# Changing a nanobody against a Pseudomonas DUF2750 protein

The starting design is a 114-residue nanobody that sits against a DUF2750 domain-containing protein from Pseudomonas, mainly through CDR2 and the framework.

Target: MNQKKLSGVAALSDTERAEYFVRKVADFEELWGGFENGWLQLEDKDNKKIIPFWPEEIFVQNYINENKVNASPRRIEISHFLEKWIPGMTKDDVKVLIFPIKESQGVLVTPNELADQLKEELEQYE

Starting nanobody: QVQLVESGGGLVQAEGSLRLSCLVSGDVSSRNAMGWYRQAPGKQREFVARIFGDSLILYADSVRGRFTISKDNSKKTLYLQMGSLQPEDTAVYYCRLLSRGDYWGQGTQVTVSS

Predicted structure:
């Protein structure tokens, strides 16, 4: 089951994984990052901070394992994300990377772009 | 067939610098992620740095600010510029191509003396 789920995600385009992400995060009301002594972060070539997120624990764990990074999955509640993370990342000019995998980088968006997509999707469940 | 060949390792004094190179041969997309990993004796292989395409970079906390990963697509070469080297950086350093095939180089030894 988990292997088929991981293989299915690898066959999706970056855009398809971003759509999957928005649906699952809104449905489960949670998202995931990697954490050790701080949240897993990447940089662009200008050293600007980028924070990756995943829709489910299994995908974060797989990313961590495949890249052999020192981190563990950590859950973020969607309401806390929208209320605290989005404003903080916006203030600090931090970008969001949606659902990177070993084979493909994922979708790079601004915090407000992601927040808008999540809020629109959440309207379906209210 | 994809092959990765590292070079540039050696013996260097603490606070010194080295530049590792990884020559990529075979039919390889420039969009694939590439990275550097290292393994000290008796320890597990650990992540050092990764570059995706030529723009998204991840560093291990232990090397951030001291090491710089880069890529020259025209030379099909991945680089790791290592500065402010310390004895704990002593390890065999491996180049990796992160693709469905998942390729590794043979490794190059870096030894940092105090």
């Amino acid at each position: 089951m988990n292997q088929k789920k991981l293989s299915g995600v690898a066959a999706l385009s970056d855009t398809e994984r971003a759509e999957y992400f928005v649906r699952k995060v809104a449905d489960f009301e949670e998202l995931w990052g990697g954490f050790e002594n701080g949240w897993l972060q990447l940089e662009d070539k200008d050293n600007k901070k980028i924070i990756p997120f995943w829709p489910e624990e299994i995908f974060v764990q797989n990313y961590i394992n495949e890249n052999k990074v020192n981190a563990s999955p950590r859950r973020i509640e969607i309401s806390h994300f929208l209320e605290k993370w989005i404003p903080g990342m916006t203030k600090d000019d931090v970008k969001v990377l949606i659902f990177p995998i070993k084979e493909s980088q994922g979708v790079l968006v601004t915090p407000n772009e992601l927040a808008d997509q999540l809020k629109e999707e959440l309207e379906q469940y209210e | 067939q994809v092959q990765l060949v590292e070079s540039g390792g050696g013996l260097v004094q603490a606070e010194g610098s080295l530049r590792l190179s990884c020559l990529v041969s075979g039919d390889v997309s420039s969009r694939n992620a590439m990275g550097w990993y290292r393994q000290a004796p008796g320890k597990q292989r650990e992540f050092v740095a990764r570059i995706f395409g030529d723009s998204l970079i991840l560093y291990a906390d232990s090397v951030r600010g001291r090491f710089t990963i880069s890529k020259d697509n025209s030379k099909k070469t991945l680089y790791l510029q290592m500065g402010s080297l310390q004895p704990e950086d002593t390890a065999v350093y491996y180049c990796r191509l992160l693709s469905r095939g998942d390729y590794w180089g043979q490794g190059t030894q870096v030894t940092v003396s105090s």

Residues are numbered sequentially along each chain, not by an antibody scheme. The nanobody's I57 forms a backbone-to-backbone hydrogen bond with target E43, while its L56 and L58 rest on target leucines. Its Y37, R50 and R96 hydrogen-bond to the target helix around N67, and its F52 covers the target loop from E103 to Q105. All structures and binding outcomes here are computed, with no measurement to confirm them.

## L58V/Y59R

What does L58V/Y59R do in CDR2? Predicted affinity falls sharply. L58 had rested on target L40 and L42, and Y59 on target E43, but the new design has no reliable placement. Valine may be too short for the leucine patch, though neither change is tested alone.

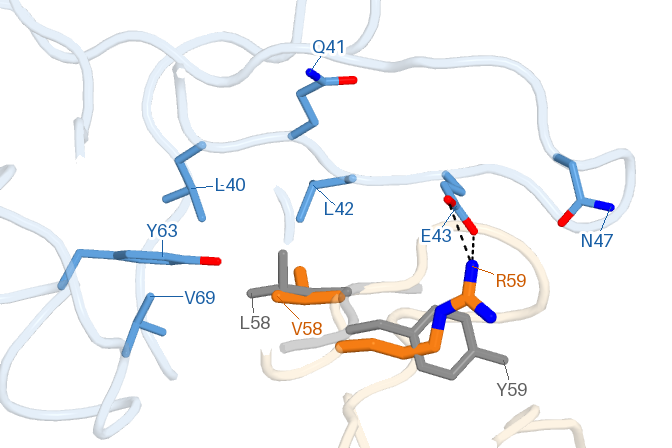
L58V/Y59R near target L40, L42 and E43, with old side chains gray, new ones orange and target residues blue. These views use one predicted model apiece and draw its polar contacts as dashes; a bond that most other predictions lack is treated as absent in the text.

## G53F/R96Q

How does G53F/R96Q fare? The modelled interaction gets stronger, making this the current lead. In CDR2, F53 covers target E103, S104 and Q105, where glycine had no lasting contact. In CDR3, Q96 gives up arginine's hydrogen bond to the target E66 backbone.

The nanobody also shifts: its F52 meets target N67, its R31 bonds to the target E103 backbone, and its Y37 leaves target N67 and K68. The added aromatic surface plausibly helps, but either change could contribute.

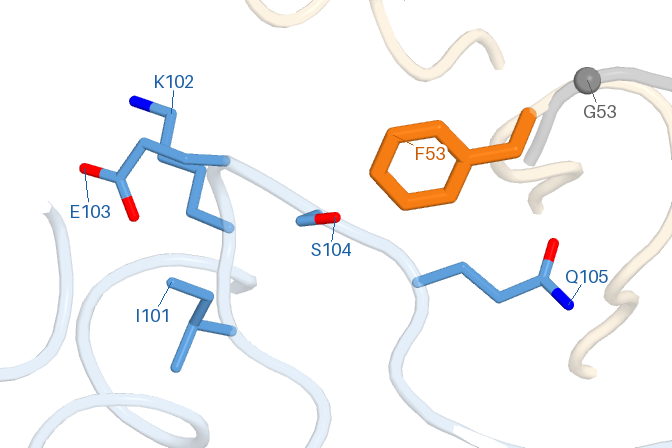
G53F beside target E103, S104 and Q105.

## S55L

What comes of S55L in CDR2? Predicted affinity falls. Serine's hydrogen bond to target Q105 gives way to a leucine that only grazes the target, and neighbouring binder L56 loses Q105 too. This polar spot appears to prefer a small side chain with a hydroxyl.

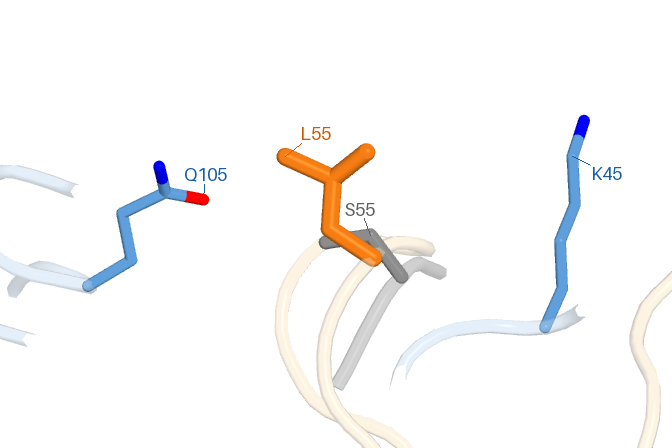
S55L with target K45 and Q105.

## N32Y/I57L/Q96R

What about N32Y/I57L/Q96R, one change in each CDR? The modelled interaction gets much weaker. Y32 gains contact with target K102 and E103, and L57 adds packing on target E43. R96 bonds to the target E66 backbone but lies near the positive target K68, while the binder's R31, R50 and S99 lose hydrogen bonds. Repulsion and rearrangement may outweigh the gains.

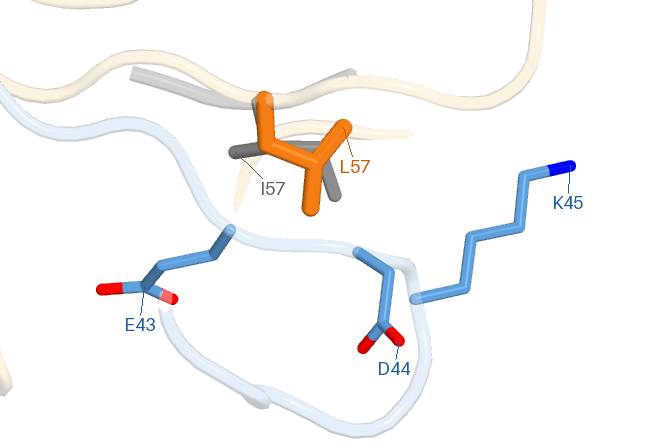
I57L beside target E43, D44 and K45.

## S30N/I57L/Q96R

And S30N/I57L/Q96R? Predicted affinity drops steeply. Position 30 in CDR1 had no stable contact to lose, and the new complex is too uncertain to read. I57L and Q96R are shared with the previous design, but their effects cannot be separated here.

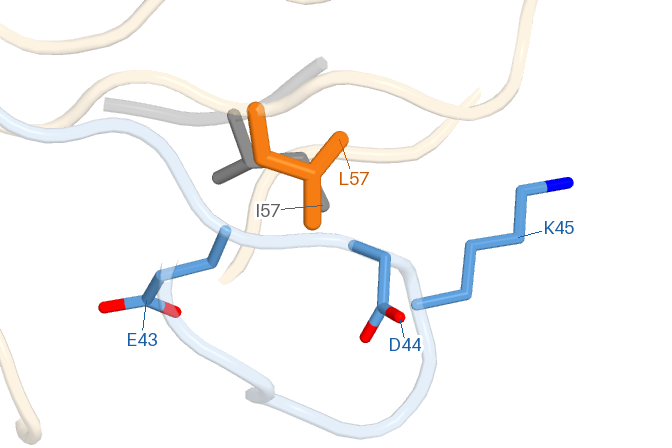
I57L alongside target E43 through K45.

## N32Y

What does N32Y do alone? Predicted affinity is essentially unchanged, and the current lead stays. The tyrosine lies against target K102 and E103, which asparagine did not hold. However, binder R31 loses its bond to target E103 and binder L56 leaves target L97, so gains and losses may cancel.

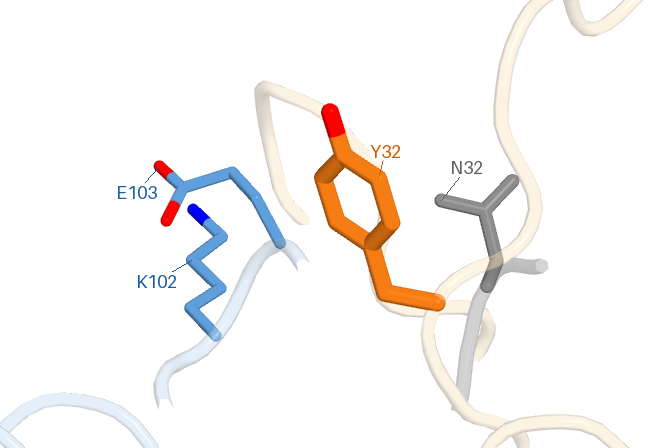
N32Y beside target K102 and E103.

## Q96R

And Q96R alone? The modelled interaction becomes far weaker. Q96 had no persistent contact, yet restoring arginine leaves the nanobody without a dependable pose. Contacts cannot explain this, but it suggests that R96 burdened both triple changes.

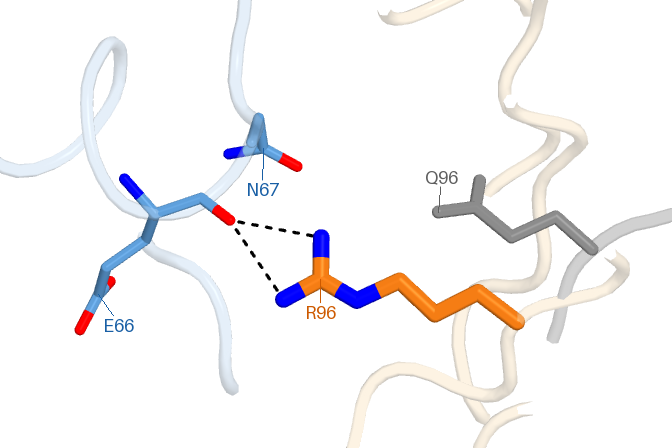
Q96R near target E66 and N67.

## R31I/N32Y/I57L

Where does R31I/N32Y/I57L take the design? Predicted affinity rises, and all three changes join the current lead. I31 gives up arginine's bond to the target E103 backbone, while Y32 settles against target K102 and E103. L57 keeps the backbone bond to target E43 and adds packing on E43 and D44. Since N32Y alone was neutral, the gain probably involves one of the other changes or the combination.

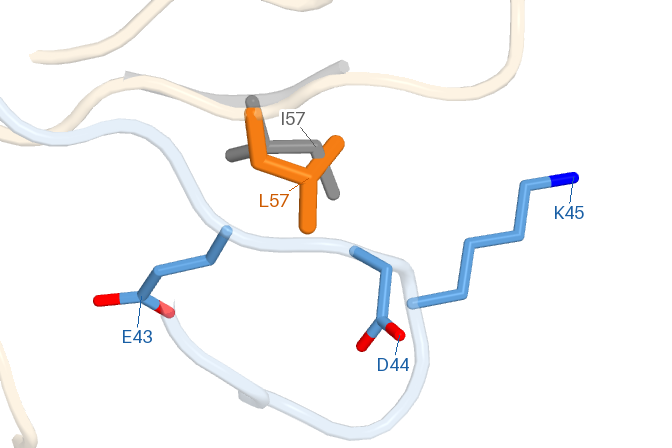
I57L with target E43, D44 and K45.

## Q96R after R31I/N32Y/I57L

How does Q96R behave in this setting? Predicted affinity falls a long way. Glutamine only brushed target K68, whereas arginine bonds to the target E66 backbone, and the binder's Y37 and F47 regain contacts. But binder D102 loses its salt bridge to target K68, and binder L57 leaves target D44. That exchange may be costly here.

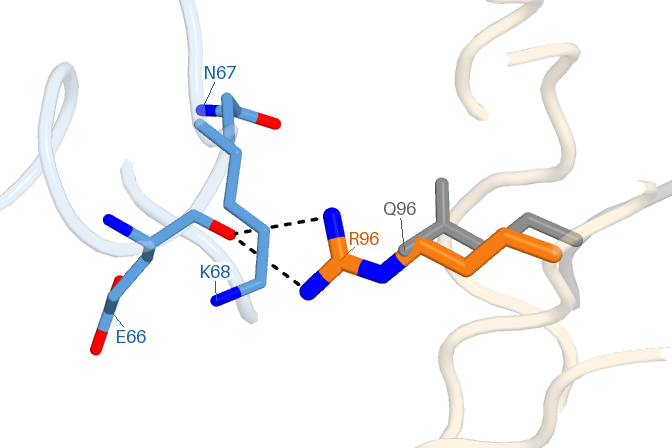
Q96R beside target E66, N67 and K68.

## F52Y/F53Q

What happens with F52Y/F53Q in CDR2? The modelled interaction weakens greatly, and no trustworthy pose emerges. F52 had rested on target N67, and F53 on the target E103 to Q105 loop. Both replacements are more polar and one removes a ring, which may undo that packing.

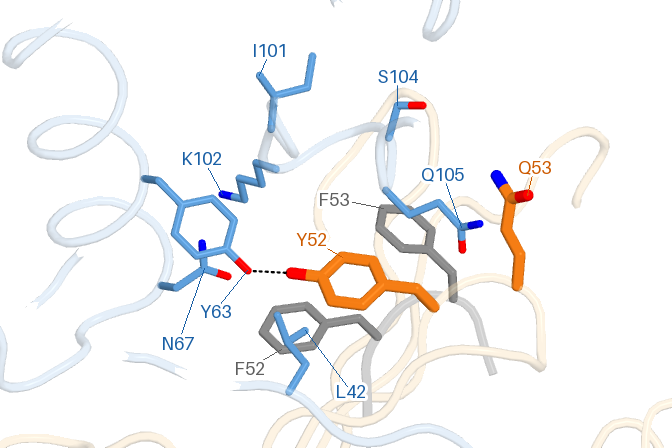
F52Y/F53Q among target L42, N67, S104 and Q105.

## F53M/L57K

What is the effect of F53M/L57K? Predicted affinity declines. The flexible methionine does not hold the target loop that phenylalanine covered. K57 keeps the backbone bond to target E43 and adds a hydrogen bond to target N47, but the binder's D54 and S55 lose theirs. Loss of the ring is a plausible cause, though it is not isolated.

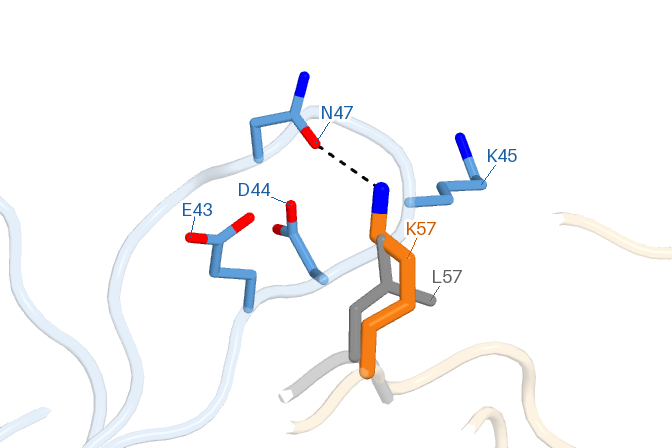
L57K near target E43, D44 and N47.

## F53G/S55T/G101S

How about F53G/S55T/G101S? The modelled interaction gets weaker. G53 merely skims target Q105 instead of covering the loop. T55 preserves serine's hydrogen bond to Q105, and position 101 in CDR3 has no lasting contact either way. The missing phenylalanine is again the likeliest explanation.

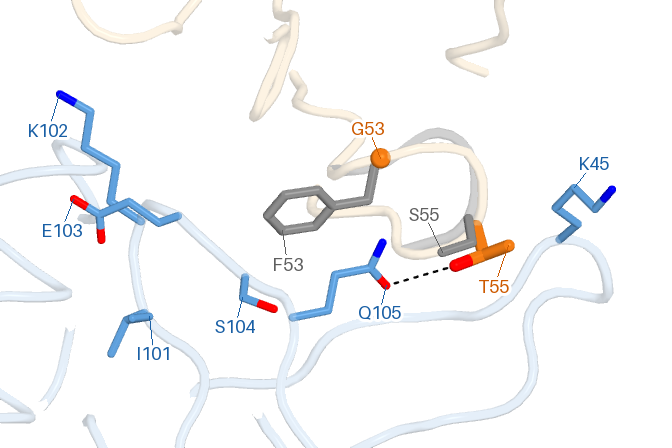
S55T and F53G with target K45 and I101 through Q105.

## S55T/L98T

What does S55T/L98T bring? The modelled interaction strengthens, and this design becomes the current lead. Both positions keep their partners: T55 bonds to target Q105, and T98 in CDR3 touches target K102.

Elsewhere, binder Y37 regains target N67 and K68, and binder F47 regains target V69, while some CDR2 contacts lapse. The compact threonines may reseat the framework, but neither can be credited alone.

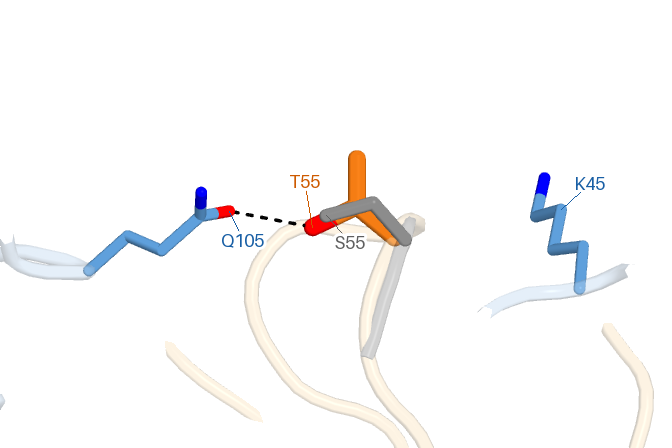
S55T beside target K45 and Q105.

## R50Q/L56V

What follows from R50Q/L56V in CDR2? Predicted affinity plunges, and the nanobody cannot be placed with confidence. R50 had both bonded to and leaned on target N67, while L56 touched target Q105. The shorter replacements may fail to reach these partners.

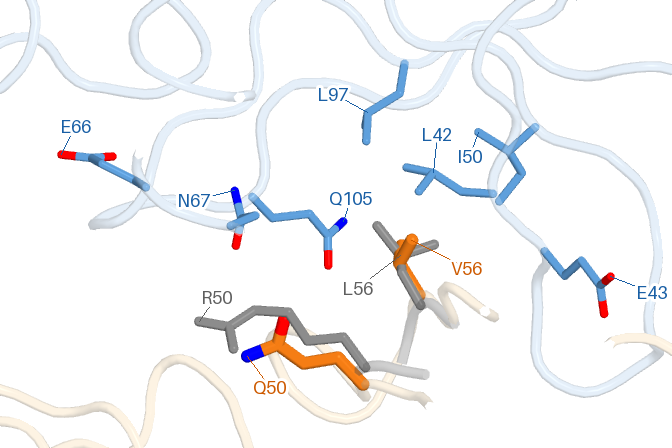
R50Q/L56V near target N67, L97 and Q105.

## Q96R after S55T/L98T

What does Q96R do with both threonines present? Predicted affinity rises, and arginine enters the current lead. Where glutamine had no stable contact, R96 bonds to the target E66 backbone and also forms a salt bridge with its side chain. It sits near the like charge of target K68, and binder D102 again loses its bridge to K68.

The E66 salt bridge, unseen in the earlier Q96R designs, may now offset those costs. Perhaps the threonines seat the nanobody so that arginine can reach the carboxylate.

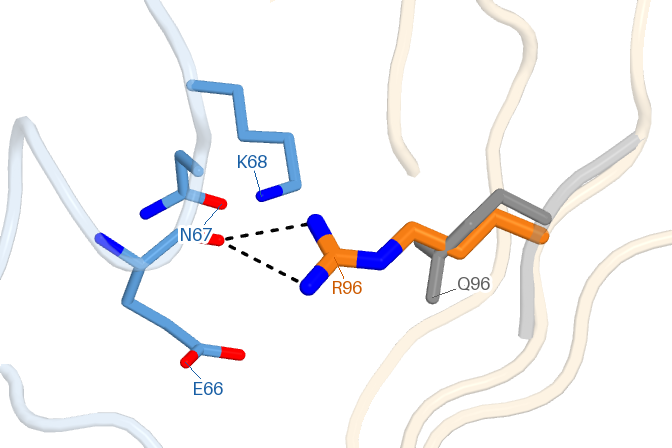
Q96R with target E66, N67 and K68.

## L57W

How does L57W compare? The modelled interaction stays about level, so leucine is retained. Tryptophan keeps the backbone bond to target E43 and spreads over target E43, D44 and K45. Its neighbours in the binder, D54, L56 and L58, lose contacts, which may cancel the benefit of the larger surface.

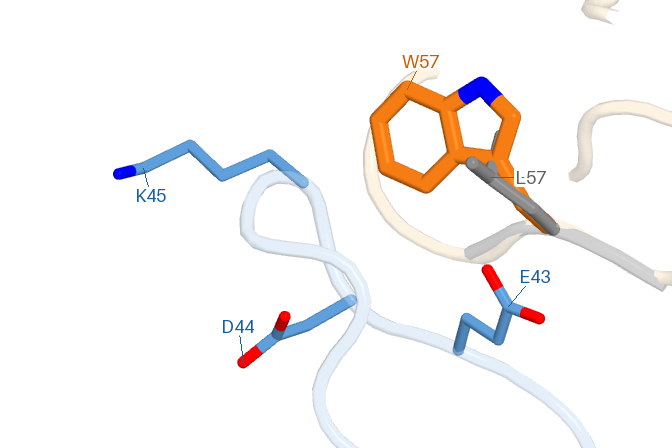
L57W beside target E43, D44 and K45.

## Y32H/Y59R

What results from Y32H/Y59R? Predicted affinity falls heavily. In CDR1, H32 stays on target E103 and trades packing on target K102 for a bond to its backbone. In CDR2, R59 replaces tyrosine's packing on target E43 with a salt bridge. These contacts do not explain so large a loss, though exposed polar bonds compete with water and may substitute poorly for tyrosine packing.

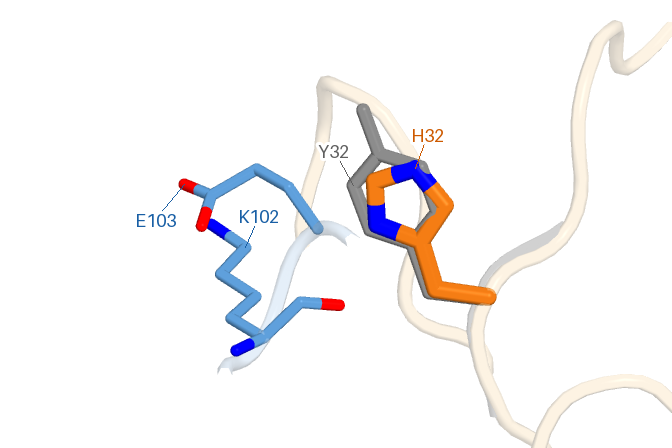
Y32H beside target K102 and E103.

## What this target wants from a binder

The best design carries R31I/N32Y/G53F/S55T/I57L/L98T, with position 96 back to its original arginine. Its modelled interaction is far stronger than the starting design's, and its interface is predicted with confidence.

Final nanobody: QVQLVESGGGLVQAEGSLRLSCLVSGDVSSIYAMGWYRQAPGKQREFVARIFFDTLLLYADSVRGRFTISKDNSKKTLYLQMGSLQPEDTAVYYCRLTSRGDYWGQGTQVTVSS

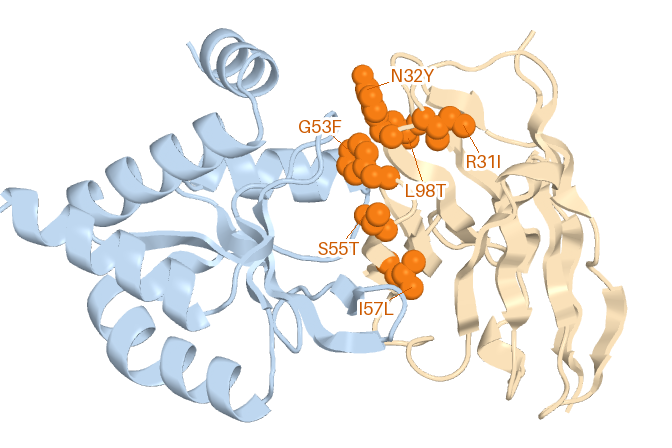
The whole final complex, with the target pale blue, the binder pale orange and side chains that differ from the start as orange spheres.

The predictions favor an interface built around the binder's CDR2: phenylalanines at 52 and 53, a small hydroxyl side chain at 55 for target Q105, and leucines at 56 and 58 for the target's leucines. Binder position 57 holds target E43 through its backbone and accepts leucine or tryptophan. On either side, the binder's Y32 meets target K102 and E103, and its Y59 and R64 meet target E43.

Around the target helix, the favored design uses the binder's Y37, F47, R50 and W104. Arginine at binder position 96 beats glutamine only in the design with T55 and T98, where it forms a salt bridge with target E66.

The predictions argue against leucine at binder position 55. They also disfavor designs that remove the ring at 53, put arginine at 59, or shorten R50, L56 or L58, although those changes appear only in combinations.